# Interface changes in a nanobody against a Streptomyces LamG domain-containing protein

Target sequence: MLKLTGTTGYAATTGPATDTSKSFTVSAWVNLTSLAANSTFVSQSDTAGNSSGFQPYYSSGAHAWAFNLHNDNTGTSFTGTYGGTPAIGQWAHLVGVYDASTNHITLYVNGRQVDTKAFGGTPWNATGPVQIGRRGALGSYAEYANSEMSDIHLYNTALPPPTPPRPVTTRPSPKSTEQ

Starting nanobody: QVQLVESGGGLVQAGGSLRLSCAASGNTYNLFDAGWYRQTPGSQRELVATIGFGLDGKAGNTNYVDSVKGRFTISGDNAKNTVYLQMSSLKPEDTAVYYCNLEFLGSDGYTGYYYWGQGTQVTVSS

Computed backbone of the complex, before any changes:
């Protein structure tokens, strides 16, 4: 379990984990500590840190869970999916899927599809490291997560819809995190 | 190309007031999310205040860091694509470069655009 405080905490890989111009899936369990600002849970940026090939996050603007792909590597526009009702202190399972065969991005929250959109950009490959708890923004980093996180996974395919969530009164078990 | 124009910074005595403005030029999009951030040398930008307009564009929740609650007020004017930060009862520790961040949605309701301002200096003396 990773706990980030919204200021400087992050983890990063040495390089990219997936080709963001092709189909991929990102999943994570998250438990927000604050609703005050955007929290980006996982991203993979271009090497200059301008843009995100993907970002599952909490959107303070939408008051919702979100999954975005940026439309190109300039960092100035994105295609977004939004849904759910985020709450402090409540674990949520987020899954973001880009399906290149349909050119759609889809967000699942606790195993249920909350939104899907046609990707409005030209598919592009973000070749920078995976960032956990922040995203690249115009040559720097932003949206430092204020959240606990666990069980972060990246897949080089568009996975089928996830299994519906467990009852809301139970916490996720270690077995549910191995997909 | 769209640019943010920040204004209203400057030098003020402790206990004084300033009003920061941040406007996007030439933009016909819906203001979706906005925030004010501040930065001192050697530190990361820190959140000061946010205002969400939601997907319908109506002003919604505001949020503030504890150190400015009761002293600062964030507001927005969607018709002008402008966000404000009213700062009152200023303290020397409020001295920083203040940056605005605006996020817009296009007319399709799902294409978003980010903009950051260049920053405006606020200096609170004695």
């Amino acid at each position: 379990m990773l706990k980030l405080t919204g200021t400087t905490g992050y983890a990063a890989t040495t390089g990219p984990a997936t080709d963001t111009s092709k189909s991929f899936t990102v999943s994570a369990w998250v438990n927000l500590t604050s609703l005050a600002a955007n929290s980006t849970f996982v991203s993979q940026s271009d090497t200059a840190g301008n843009s995100s090939g993907f970002q599952p996050y909490y959107s303070s603007g939408a008051h919702a869970w979100a999954f975005n792909l940026h439309n190109d590597n300039t960092g100035t526009s994105f295609t977004g999916t939004y849904g759910g009702t985020p709450a402090i202190g409540q674990w949520a399972h987020l899954v973001g899927v880009y399906d290149a065969s349909t050119n759609h991005i889809t967000l699942y929250v606790n195993g249920r599809q909350v939104d899907t959109k046609a990707f409005g950009g030209t598919p592009w490959n973000a070749t920078g490291p995976v960032q956990i708890g922040r995203r690249g923004a115009l040559g720097s980093y932003a949206e430092y997560a204020n959240s606990e996180m666990s069980d972060i996974h990246l897949y080089n395919t568009a996975l089928p819809p996830p299994t519906p969530p467990r009852p809301v009164t139970t916490r996720p078990s270690p077995k549910s995190t191995e997909q | 190309q769209v640019q943010l124009v920040e204004s209203g910074g400057g030098l003020v005595q402790a206990g004084g007031s300033l009003r920061l403005s941040c406007a996007a030029s030439g933009n016909t999009y819906n203001l979706f999310d906005a925030g004010w951030y501040r930065q001192t040398p050697g530190s990361q930008r820190e959140l000061v205040a946010t205002i969400g307009f939601g997907l319908d564009g109506k002003a919604g929740n505001t949020n503030y860091v504890d150190s400015v609650k009761g002293r600062f007020t964030i507001s927005g004017d969607n018709a002008k694509n402008t966000v404000y930060l009213q700062m009152s009862s200023l303290k020397p520790e409020d001295t920083a470069v203040y940056y605005c961040n605006l996020e817009f949605l296009g007319s399709d309701g799902y294409t978003g655009y980010y903009y950051w301002g260049q920053g405006t200096q606020v200096t609170v003396s004695s």

The site on the LamG domain-containing protein included the target's T76–Y82 stretch, mostly strand, and its loops around A36, G61 and L138. The binder's CDR3 lay along the strand, while CDR1 and CDR2 met the G61 loop. Numbering is sequential along each chain, and residues are the binder's unless marked as the target's. All structures and outcomes were computed predictions, not measurements.

## The strand edge and the G61 loop

The first candidate combined G112->K and Y114->M in CDR3. The backbones of G112 and Y114 had hydrogen-bonded to target F78 and T76, respectively, with the tyrosine against target H70, F78 and R135. The variant was predicted to engage the target less strongly than the parent sequence. It had no reliable pose, though losing the ring may have cost packing.

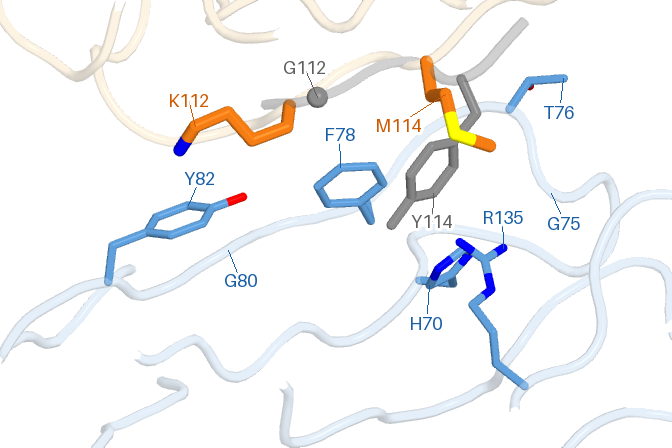
Y114->M and G112->K near target T76, F78 and R135, with old side chains gray, new ones orange and target residues blue. In every panel, a dashed line is a polar contact in that particular model; the text follows the consensus of the predictions, so the two can differ.

Next came F32->I in CDR1 and G52->N in CDR2. F32 had rested on target G61, A62 and Y82, while G52 grazed target S60 and G61. The changes increased predicted affinity and were kept. I32 retained only target G61, but N52 packed against target S60 and hydrogen-bonded to the backbone of target A36. The amide plausibly filled a polar gap, although neither change was isolated.

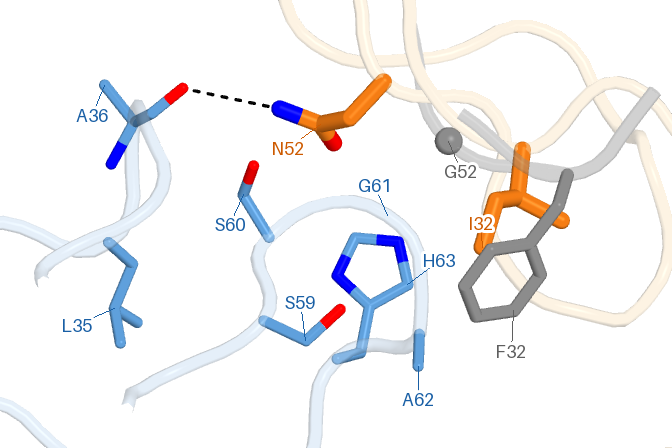
F32->I and G52->N near target A36, S60 and G61.

N52->L replaced that amide, while Y114->F removed the hydroxyl from the ring beside target F78 and R135. The target was predicted to find this a far looser partner. No dependable pose emerged, but both changes removed hydrogen-bonding groups, a possible cause.

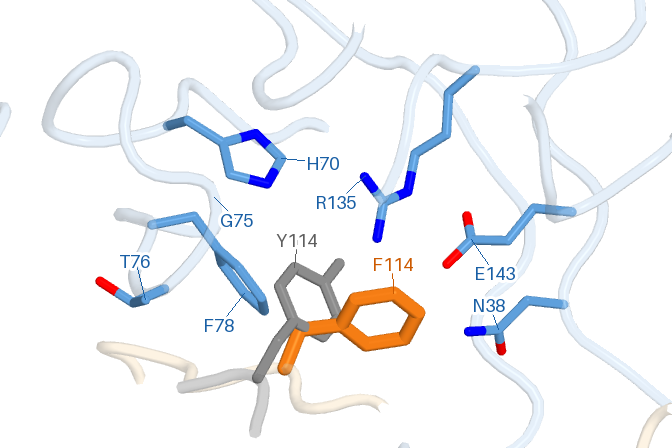
Y114->F near target H70, F78 and R135.

D33->Q altered a CDR1 residue that hydrogen-bonded to target S60 and touched target G61. The result was approximate parity in predicted affinity, and the parent sequence stayed. Glutamine made both contacts, suggesting that the negative charge was dispensable.

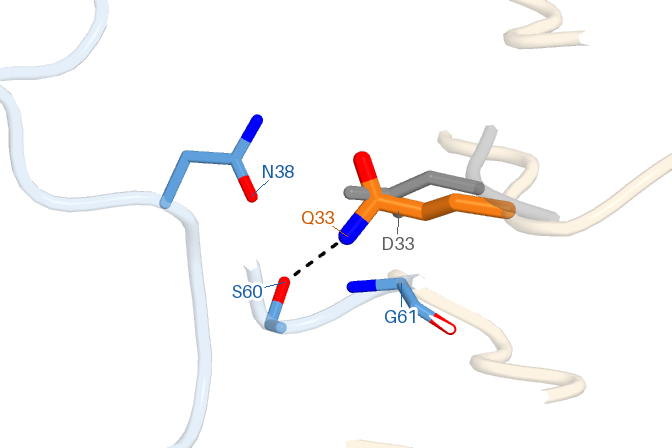
D33->Q near target S60 and G61.

One candidate joined I32->Y, D33->T, N52->Q and T111->Q. The first three positions had contacted the target's G61 loop, while T111 in CDR3 skimmed target N71 and F78. With these installed, the nanobody was modelled as a far inferior binder and could not be placed reliably. Larger residues at 32 and 52 may have crowded the loop.

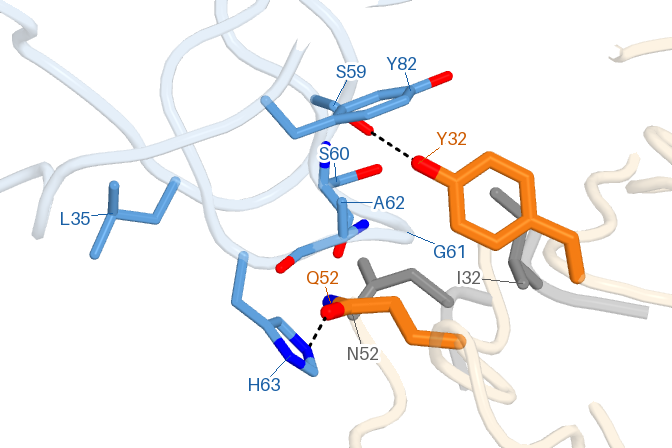
N52->Q and I32->Y near target S60, G61 and Y82.

N52->S shortened the side chain reaching target A36 and S60, and T111->Y enlarged one at the fringe of target F78. The variant was predicted to engage the target far less strongly, with no settled pose. Serine may have been too short to replace the amide, or tyrosine too bulky.

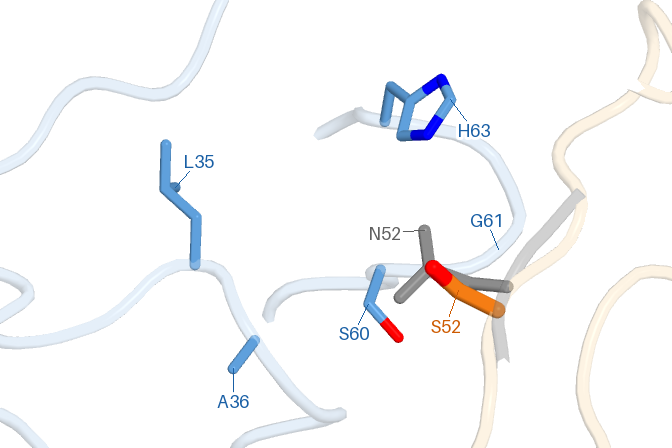
N52->S near target A36 and S60.

## CDR3 and its neighbours

E103->F and Y110->E were tried together. E103 had hydrogen-bonded to target N38, while Y110 lay against target T79 and K117 and paired with the backbone of target G80. The changes sharply decreased predicted affinity and left the pose uncertain. Losing either the polar contact or the aromatic packing could have been responsible.

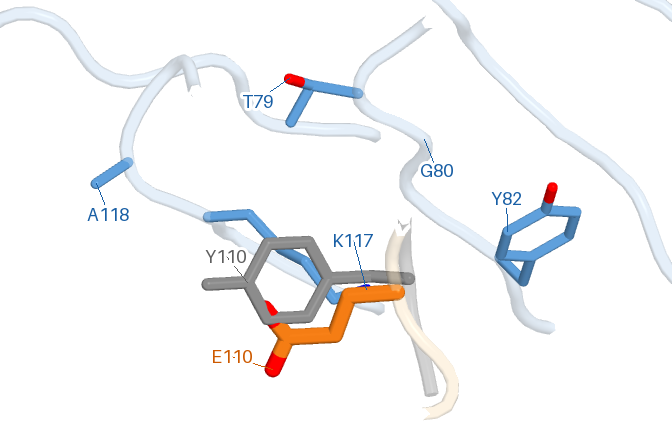
Y110->E near target T79, G80 and K117.

F53->Y altered a CDR2 residue that brushed target G61 and H63, and Y113->K replaced a ring resting on target S77. The target was predicted to find this a tighter partner, and both changes were carried forward. Y53 remained marginal, whereas K113 kept the packing and added a hydrogen bond to target S77. A flexible donor may suit that serine, though its contribution was not isolated.

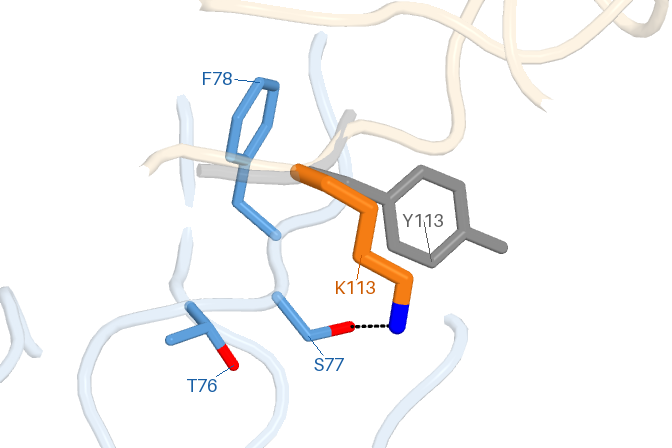
Y113->K near target S77.

G112->M added a side chain where glycine had paired with the backbone of target F78. The result was a large loss of predicted affinity, without a trustworthy pose. Methionine may have been hard to accommodate in this parent sequence.

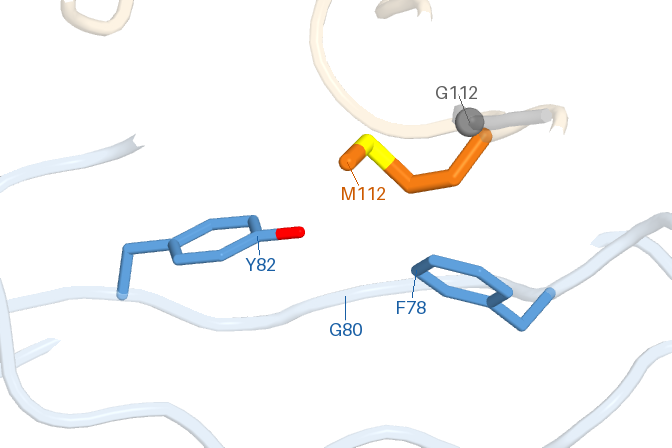
G112->M near target F78, G80 and Y82.

G54->S changed a CDR2 glycine whose backbone hydrogen-bonded to that of target G61. Introducing it lowered predicted binding. S54 lost that bond, and D33 also lost its contacts with target G61. Glycine probably allowed a close approach that serine hindered.

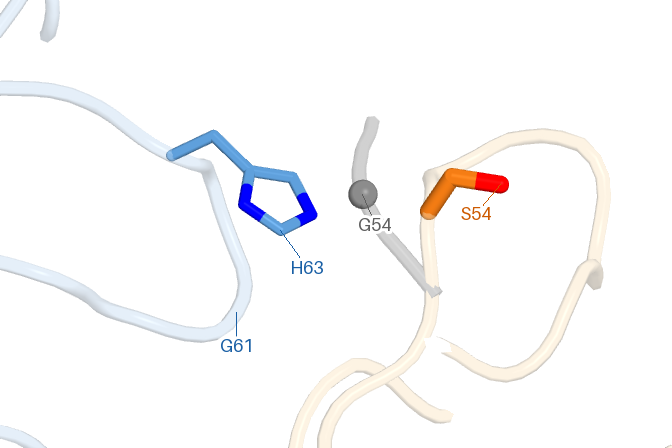
G54->S near target G61 and H63.

K113->Y restored tyrosine beside target S77, while Y114->E replaced the ring against target F78, R135 and A137. With both installed, the candidate was predicted to be a much poorer binder. Y113 lacked lysine's hydrogen bond. E114 kept its backbone bond and formed a salt bridge with target R135, but sat near the like charge of target E143. Repulsion and lost contacts probably outweighed the bridge.

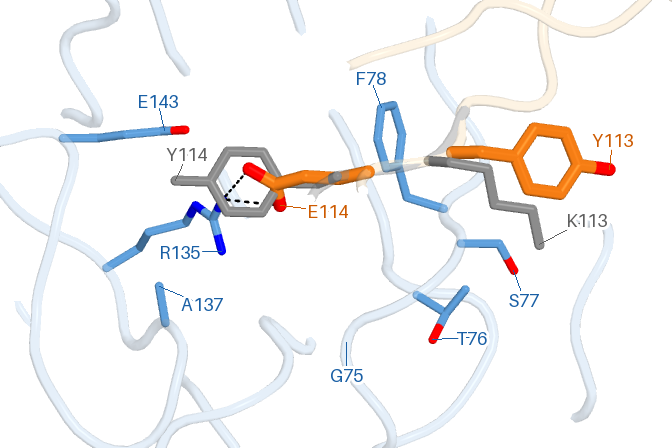
Y114->E and K113->Y near target S77, R135 and E143.

The next candidate combined Y29->F, D33->Q, Y110->N and G112->M. Y29 in CDR1 had made no lasting contact, D33 had bonded to target S60 and G61, and Y110 and G112 had paired with the target strand. This variant was predicted to engage the target more strongly and became the parent sequence.

M112 kept the backbone bond and now packed against target F78, while N110 only skimmed the surface. Q33 held target S60, F29 still lacked steady contact, and L55 met target Y82. Since G112->M alone had fared badly, its effect evidently depended on context. Removing the bulky Y110 may have let CDR3 adjust around it.

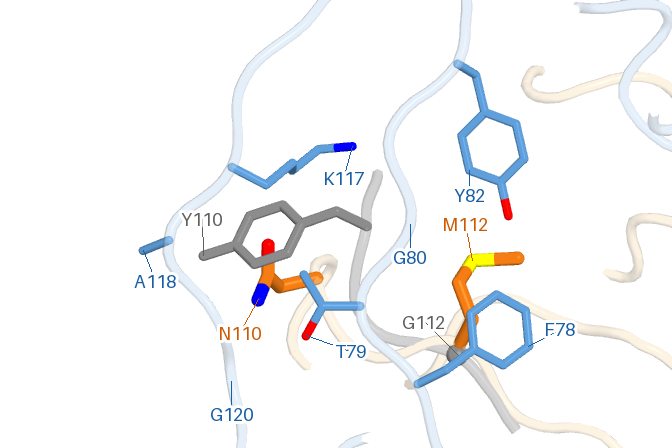
Y110->N and G112->M near target F78 and K117, with the old binder laid onto the new pose.

## CDR2 against the G61 loop

N52->V replaced an asparagine that now hydrogen-bonded to target S60 and nestled against target S60, G61 and H63. The change greatly decreased predicted affinity and gave no reliable pose. Branched, nonpolar valine probably fitted this polar loop poorly.

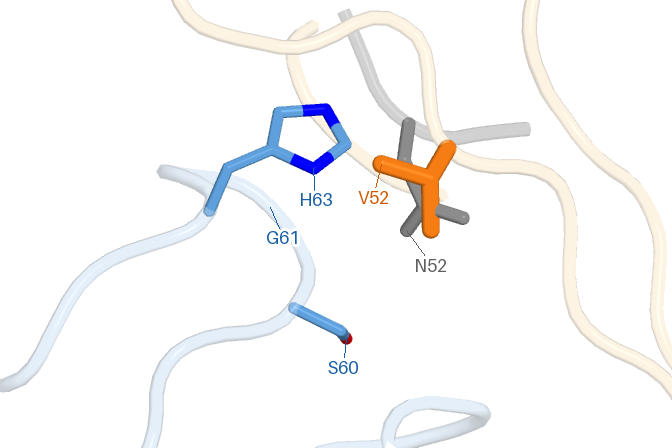
N52->V near target S60, G61 and H63.

N52->L, this time alone, changed the same residue. The target was predicted to find it a far looser partner, and the pose was uncertain. Leucine is close to asparagine in size, which suggested that the amide's polarity or flat shape mattered.

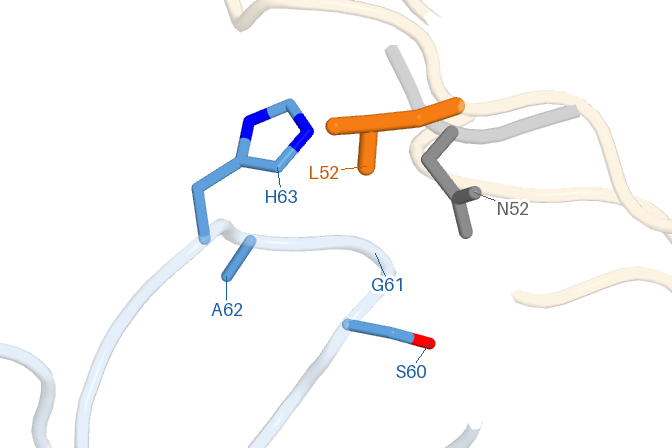
N52->L near target S60 and H63, with the variant laid onto the earlier design's pose.

N52->R at that site was paired with L55->Q, where leucine had lain against target A62 and Y82. A large loss of predicted affinity followed, with no clear placement. Arginine may have been too long, or glutamine too polar for leucine's patch.

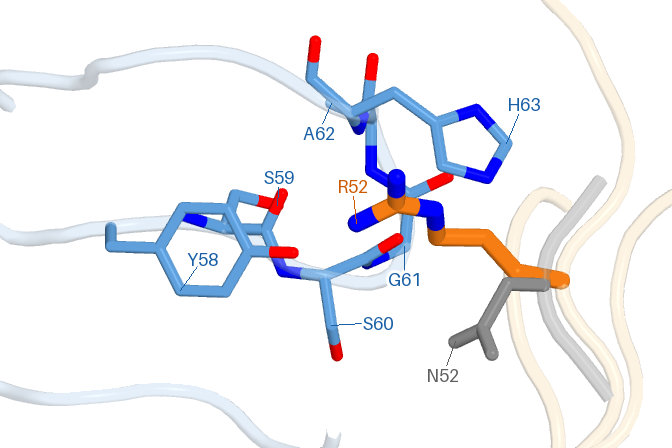
N52->R near target S60 and H63, with the variant laid onto the earlier design's pose.

I32->T, at a residue touching target G61 and A62, was combined with N52->L. Introducing them lowered predicted binding steeply and left no dependable pose. Leucine alone had done likewise, so threonine's effect could not be separated.

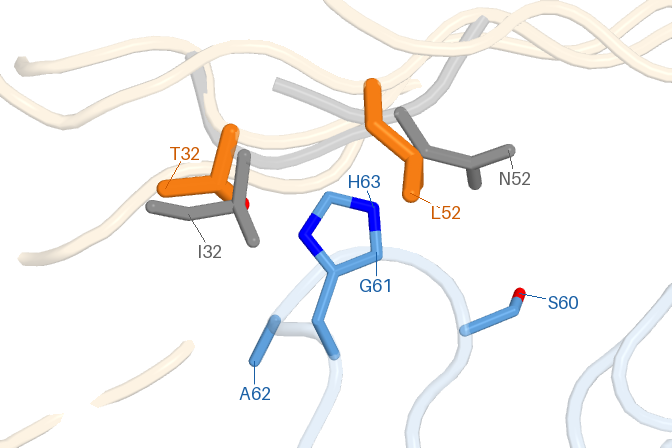
N52->L and I32->T near target G61 and A62, with the variant laid onto the earlier design's pose.

## The two ends of the target strand

Y115->Q replaced a CDR3 ring that leaned on target T76. With it installed, the nanobody was predicted to be a superior binder, and the change was kept. Q115 made no steady contact, and N52 lost its hydrogen bond to target S60. However, Y114 regained target F78, framework Q44 hydrogen-bonded to target S140, and R45 reached target L138. Removing the ring may have let the binder settle differently.

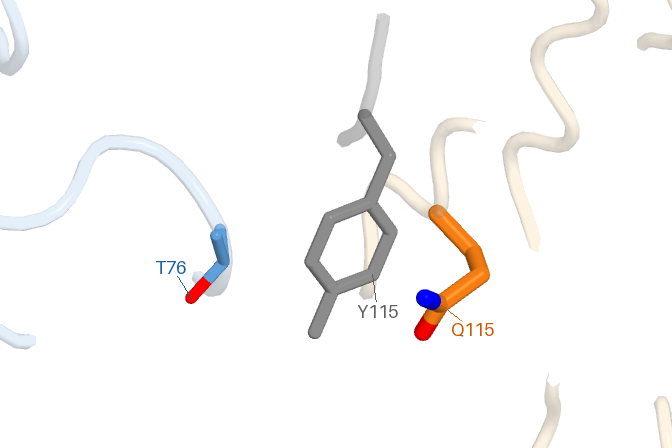
Y115->Q near target T76.

L55->G removed the side chain covering target A62 and Y82. The variant was predicted to engage the target far less strongly than the parent sequence and had no reliable pose. Lost hydrophobic packing or a floppier CDR2 could explain this.

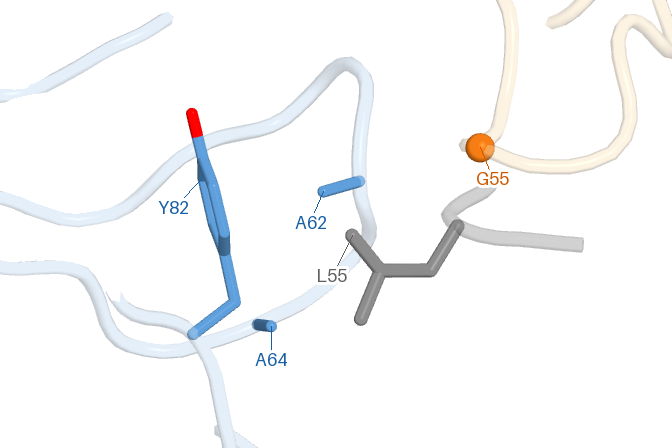
L55->G near target A62 and Y82.

## The whole interface

The best design carried Y29->F, F32->I, D33->Q, G52->N, F53->Y, Y110->N, G112->M, Y113->K and Y115->Q. Its interface was confidently modelled, and its predicted binding was far better than at the start.

Best sequence: QVQLVESGGGLVQAGGSLRLSCAASGNTFNLIQAGWYRQTPGSQRELVATINYGLDGKAGNTNYVDSVKGRFTISGDNAKNTVYLQMSSLKPEDTAVYYCNLEFLGSDGNTMKYQWGQGTQVTVSS

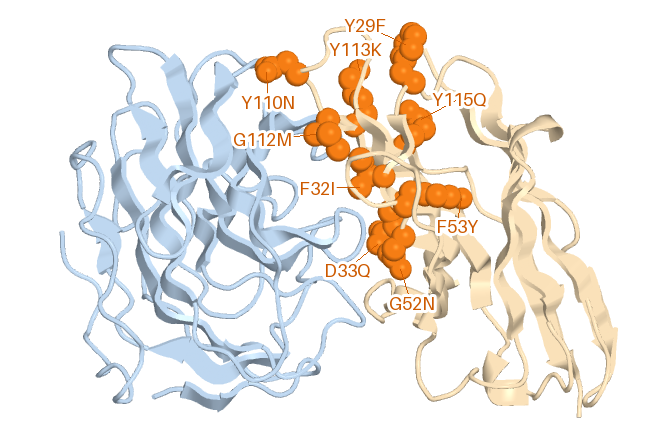
The final complex, with the target pale blue, the binder pale orange and side chains that differ from the start as orange spheres.

At the target's G61 loop, the predictions favored asparagine at 52, glycine at 54 and a hydrogen-bonding aspartate or glutamine at 33, with hydrophobic L55 covering target A62 and Y82. Along the strand, they favored backbone pairing through 112 and 114, tyrosine at 114 against target F78 and, less certainly, lysine at 113 beside target S77. Methionine at 112 was favored only alongside other changes, and rings at 110 and 115 were dispensable. Framework Q44, R45 and W116 completed the interface at the target's L138 loop.

The predictions argued against nonpolar replacements for N52, adding a side chain at 54, stripping the one at 55 and, from paired changes only, replacing Y114, including with an acid near target E143.